# Minibinder substitutions against a DUF7674 protein

The target was a DUF7674 domain-containing protein from Bacteroidota.

Target sequence: MNFIIVKRELPQQEFLQHLVKQFPAIDSEVMDEDYNGLIHLQVGCLARYANNCLSTVRLDELRRVFDFFHKTLKKVDSNTENALYVSFLERVEMEGDSINAKQARMLLQSEYLRLWYELRS

Starting binder: MKRLRIPIRPNVPVSLSDDVSVKVFKLSKNRVIVIAYRKKGGEVEEYSGITPRENLESALEYVLQALLGEKVEVEVSLQ

The two are predicted to dock like this:
Amino acid sequence: MNFIIVKRELPQQEFLQHLVKQFPAIDSEVMDEDYNGLIHLQVGCLARYANNCLSTVRLDELRRVFDFFHKTLKKVDSNTENALYVSFLERVEMEGDSINAKQARMLLQSEYLRLWYELRS
Amino acid sequence: MKRLRIPIRPNVPVSLSDDVSVKVFKLSKNRVIVIAYRKKGGEVEEYSGITPRENLESALEYVLQALLGEKVEVEVSLQ
């Protein structure tokens, strides 16, 4: 069985601090007091940011978003992990044959691109 | 070797002892996230992995073995 186990060591509050440090443009949205304790809503801010990068053809910034996603999934706790899959990855709109959509999909590691297809099917 | 019968319900933690629990998140039609964790003294030790639904029992055995440091045998009852 090719089952990869990850030790989940990063608490949610430290994850959120890393998130807003890397993406200061969404700091006030992520840290909105109405979102406090609601990790899925907080992570959803990153999905909206990614979709904005895609729609405005900022592929260098989208690469930074996906690099953050790839790195942080190696250590966040399981609730944040779930939010990164269903409130971030699932919400990124990369369908179709446009050059931008194709280039965006190339920025994901192959296992997460496969997961994206599963989540949107 | 421990033998565990675990009543699994998606997204609902199942306590196995005073400080050890498992949980399963639905991820897609075909795959789940499997988690084993220990909460003790304000600290959390947690292991997870993604697996096809049909491999749920062996995935639970693997994450529990990582957490507990010993082999376990798991039988799942779905709720």

All structures and binding effects here were predicted rather than measured, and experiments might show something different.

## Strands 2 and 3 against the target helices

Round 1 tried F25M+R31E+E45L, and computed binding went down sharply. On strand 2, F25 had rested against target S78 and N82, whereas methionine reached only N82. On strand 3, position 31 traded a salt bridge with target E118 for one with R114. L45 gained packing on target K7, but binder K23 lost its hydrogen bond to target S78. The thinner contact around S78 may have contributed, and the starting design was retained.

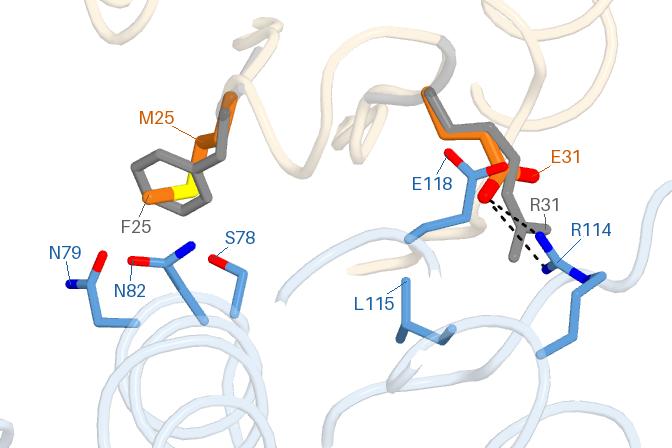
F25M and R31E near target S78, N82, R114 and E118, with old side chains gray, new ones orange and target residues blue. These views use one predicted model apiece and draw its polar contacts as dashes; some don't hold up in repeat predictions, and the text doesn't count them.

With S28T in round 2, the binder was predicted to bind more tightly. Threonine kept serine's hydrogen bond and packing with target E118 and also reached L119. Its extra methyl group probably supplied a useful nonpolar contact without sacrificing the hydroxyl. Although binder N55 and Y62 lost touch with target M1, this became the working design.

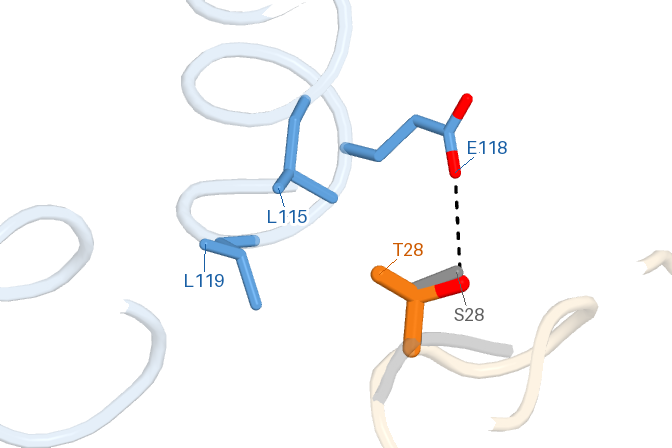
S28T beside target L115, E118 and L119.

Round 3 introduced L27I+R31Y, and computed binding went up. On strand 2, I27 kept leucine's contact with target Y85 but gave up L115 and L119. Y31 replaced the salt bridge to target E118 with packing on M1, L115 and E118, while binder N30 gained a hydrogen bond to E118 and binder I50 reached L115. Broader coverage of this partly nonpolar patch may have outweighed the losses, which included binder K23's hydrogen bonds. Both substitutions were carried forward, with neither tested alone.

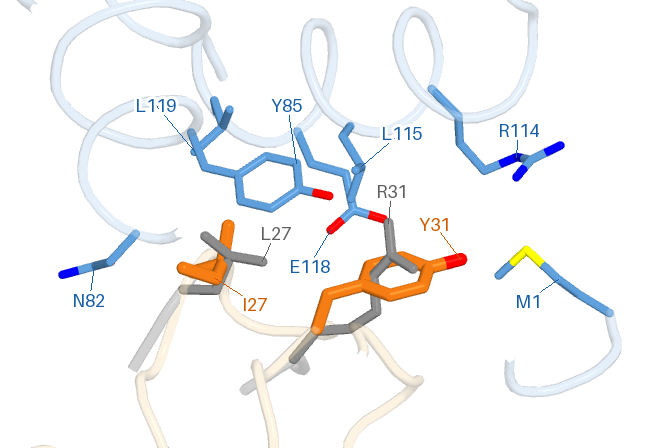
L27I and R31Y with target M1, Y85, L115, E118 and L119.

## Helix 1 and the turn between strands 2 and 3

The round 4 variant, I35E+Y62V+A66K, was predicted to bind more weakly. On strand 3, E35 added a hydrogen bond to target S78. On helix 1, K66 packed on target I5, which alanine had only grazed, but V62 lost tyrosine's contact with F3, as did neighboring binder V63. Valine may have been too short to cover that aromatic side chain. The working design stayed as it was.

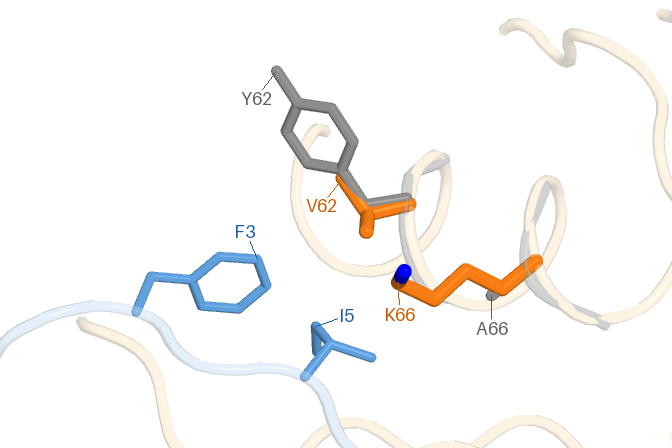
Y62V and A66K next to target F3 and I5.

In round 5, I27F+N30R+Y47M sent computed binding far down and was discarded. The variant could not be placed reliably on the target, so its contacts were unknown. Previously, I27 had packed on target Y85, the loop residue N30 had hydrogen-bonded to E118, and Y47 had lain against I5 and K7. Disturbing any of these could have been responsible.

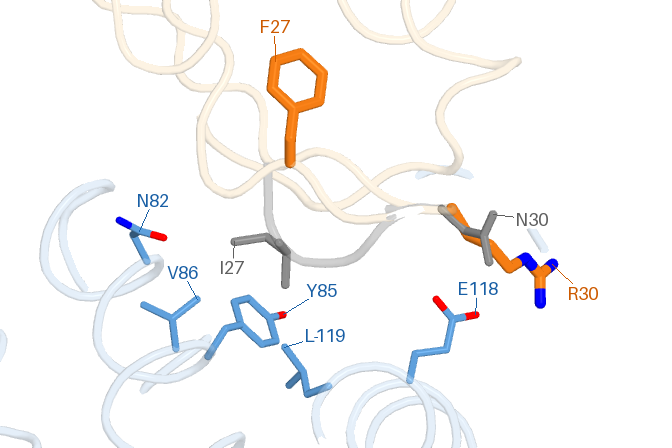
I27F and N30R overlaid on the earlier design's pose, near target Y85 and E118.

Round 6 tested T28W+G49I, which was predicted to bind far more weakly and was set aside. No dependable binding arrangement emerged. Tryptophan removed the hydroxyl that T28 had offered target E118, while isoleucine added bulk on strand 4 where G49 had just brushed target F3, I4 and E81. Crowding at either site was a plausible cause.

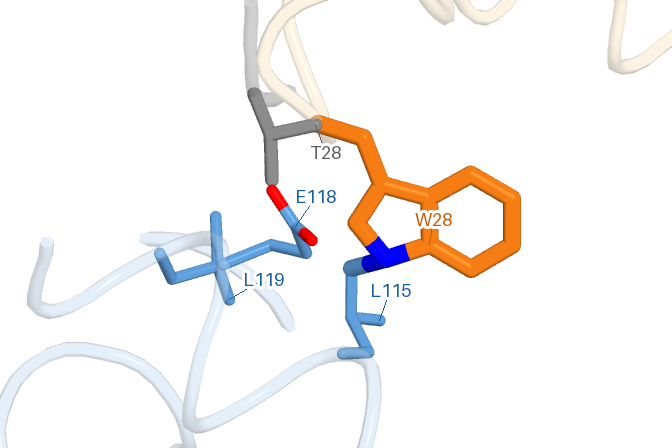
T28W beside target L115, E118 and L119.

## Strand 4 and the target's N-terminal segment

Computed binding went down steeply with E46V+S48A in round 7, and the pair was dropped. The variant's position was too uncertain to interpret. E46 and S48 had paired their backbones with target R8 and V6, respectively. E46 had also hydrogen-bonded to the backbone and side chain of target S78, and S48 to R8 and E81. Neither new side chain could form hydrogen bonds, which may have loosened this anchor.

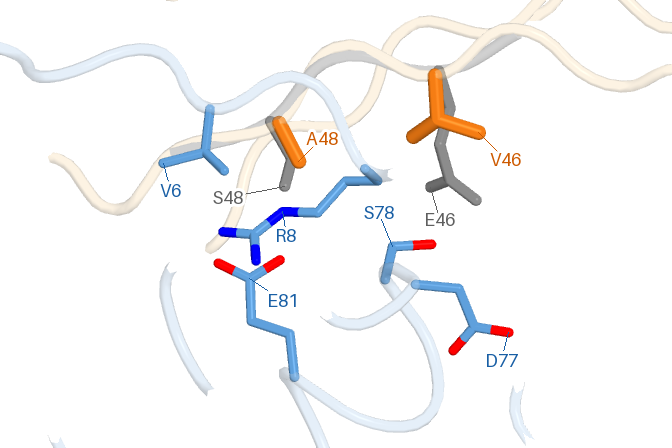
E46V and S48A placed on the earlier design's pose, with target V6, R8, S78 and E81.

Round 8 made I33L+S48V, and the binder was predicted to bind more weakly. On strand 3, L33 kept contact with target E81 and N82 but lost Y85. V48 packed on target R8 and S78 and made a backbone hydrogen bond to R8, but serine's side-chain bonds and the backbone pairing with V6 disappeared. A new salt bridge from binder E45 to target K7 apparently did not compensate, and the working design was unchanged.

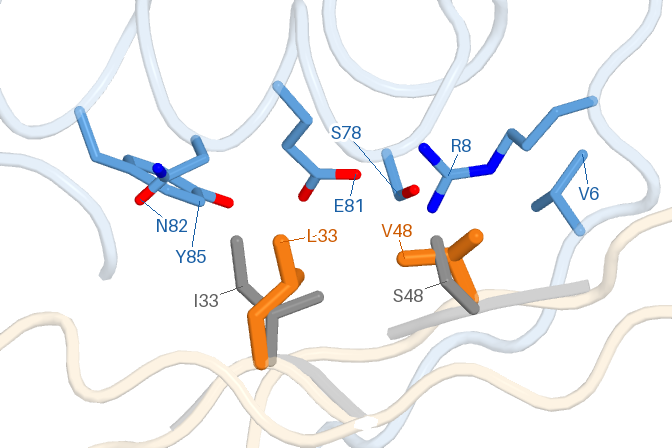
S48V and I33L among target V6, R8, S78, E81, N82 and Y85.

Y31R+E46L, in round 9, brought a large drop in computed binding and was not kept. The model could not settle on a complex. The pair removed both the ring that covered target M1, L115 and E118 and the carboxylate at S78. Since the starting design had docked with R31, losing E46 was the likelier explanation.

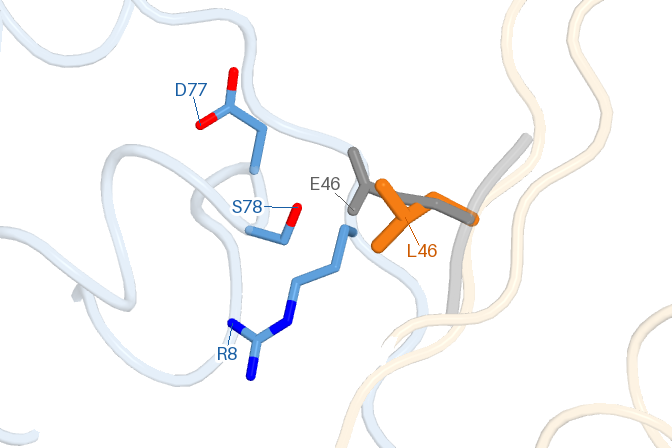
E46L superimposed on the earlier design's pose, near target R8, D77 and S78.

The round 10 combination, N30K+S48V+G49A, was predicted to bind much more weakly, leaving the working design in place. Its placement was unreliable. It altered N30's hydrogen-bonding site at target E118, removed the S48 hydroxyl that met R8 and E81, and enlarged G49 beside the paired backbones. The individual effects could not be separated.

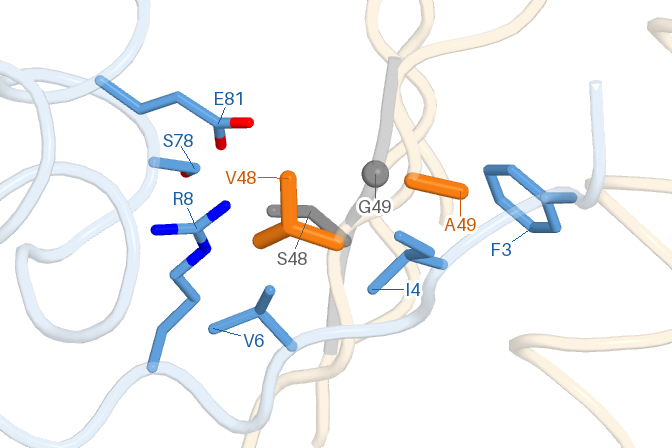
S48V and G49A set on the earlier design's pose, with target F3, I4, V6, R8 and E81.

## Helix 1 and strand 3

Round 11 combined I35S+S58E+Y62K, and computed binding went up. S35 only skimmed target S78, where isoleucine had packed, and position 58 had no stable target contact before or after. K62 preserved tyrosine's packing on target F3 and I5, presumably through its long hydrocarbon stem. Along strand 2, K23 regained a hydrogen bond to target N79, F25 reached N79 and I27 reached N82. That strand may have seated better, though no single substitution could be credited. All three entered the working design.

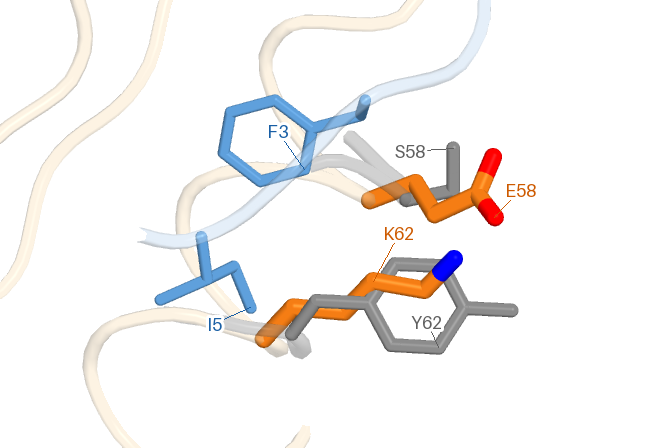
Y62K and S58E, shown with target F3 and I5.

With T28K+I33K in round 12, the binder was predicted to bind far more weakly, and neither was retained. No trustworthy complex was obtained. T28 had fitted against target E118 and L119, and I33 against E81, N82 and Y85. Despite the nearby glutamates, long charged side chains may have suited these close-packed sites poorly.

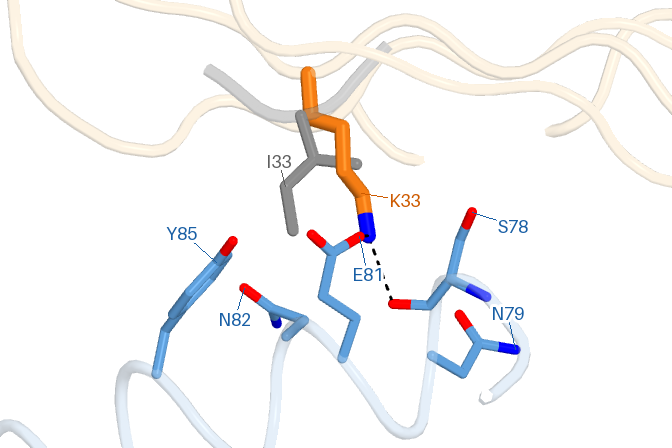
I33K facing target S78, E81, N82 and Y85.

## Strand 4 and its neighbors

Round 13 tested E46K alone, and computed binding went down heavily. The variant lacked a credible docked position and was discarded. Lysine could not accept the hydrogen bonds that glutamate had made at target S78, and it would bring positive charge near R8. Together with the valine and leucine variants, this suggested a need for a hydrogen-bond acceptor here.

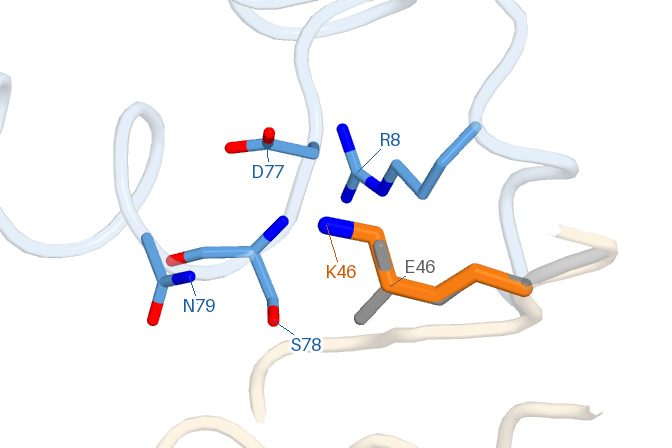
E46K laid over the earlier design's pose, beside target R8, D77 and S78.

Round 14 returned to I33L+S48V, and the result was predicted to bind more tightly. L33 again lost target Y85 but now reached S78 as well as E81 and N82. V48 again exchanged serine's side-chain bonds for packing on R8 and S78, this time keeping the backbone pairing with target V6. That retained pairing may explain the reversal from round 8, since when the design had acquired S35, E58 and K62. Both substitutions joined the working design.

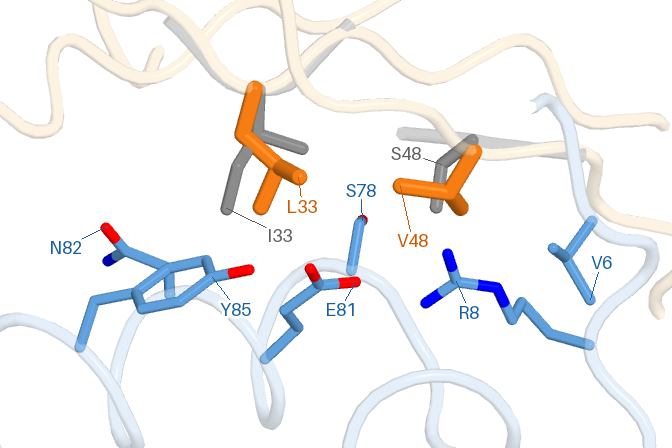
S48V and I33L with target V6, R8, S78, E81, N82 and Y85.

For I27L+V48I in round 15, computed binding went far down. L27 kept target Y85 but lost N82. The larger I48 reached target D77 but lost the backbone pairing with V6, perhaps because its extra bulk displaced the strand. Binder Y31 also lost target L115, and binder L33 lost S78. The working design kept I27 and V48.

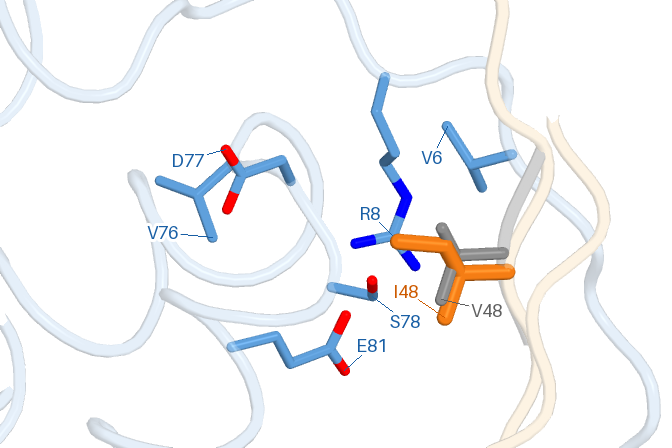
V48I near target V6, R8, D77 and S78.

N55D, in round 16, left computed binding essentially unchanged. Neither residue at this loop position made lasting contact with the target, so the added charge probably mattered little. It was not adopted.

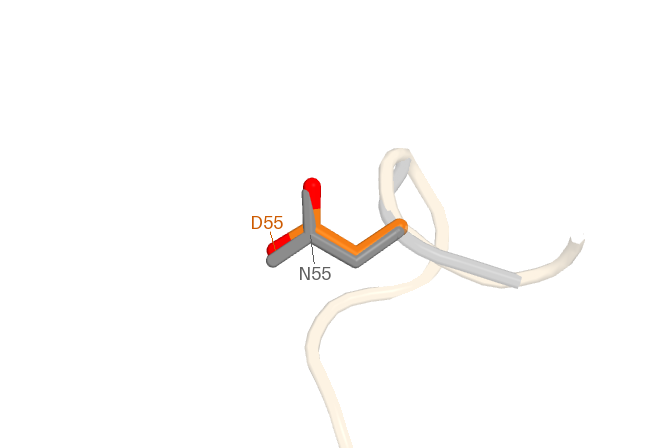
N55D, with no target residue close enough to be drawn.

## The final design and the target's preferences

The best design came from round 14 and carried L27I+S28T+R31Y+I33L+I35S+S48V+S58E+Y62K. It was predicted to bind far more tightly than the starting design, with a confidently modelled interface.

Final binder: MKRLRIPIRPNVPVSLSDDVSVKVFKITKNYVLVSAYRKKGGEVEEYVGITPRENLEEALEKVLQALLGEKVEVEVSLQ

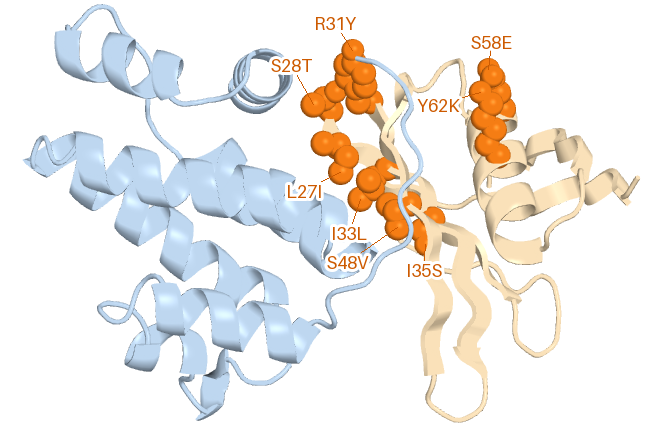
The final complex, with the target pale blue, the binder pale orange and side chains that differ from the start as orange spheres.

The predictions favored a binder whose strand 4 paired with target V6 and R8. Glutamate at binder position 46 hydrogen-bonded to target S78, and position 48 suited a compact residue, with valine favored only where the V6 pairing survived. Binder Y47, A59, K62 and V63 covered the target's F3, I5 and K7, and position 62 seemed to need enough length to reach F3.

Against the target helices, the favored designs placed nonpolar F25, I27 and L33 across the S78 to Y85 surface, with K23 hydrogen-bonding to N79. Target E118 was met by the small polar binder residues T28 and N30, while Y31 spread over M1, L115 and E118.

The clearest change to avoid was lysine at binder position 46. Nonpolar residues there, lysine at 33, isoleucine at 48, long or bulky residues at 28 and 30, and enlargement of G49 also accompanied large predicted losses, though only in combination with other substitutions.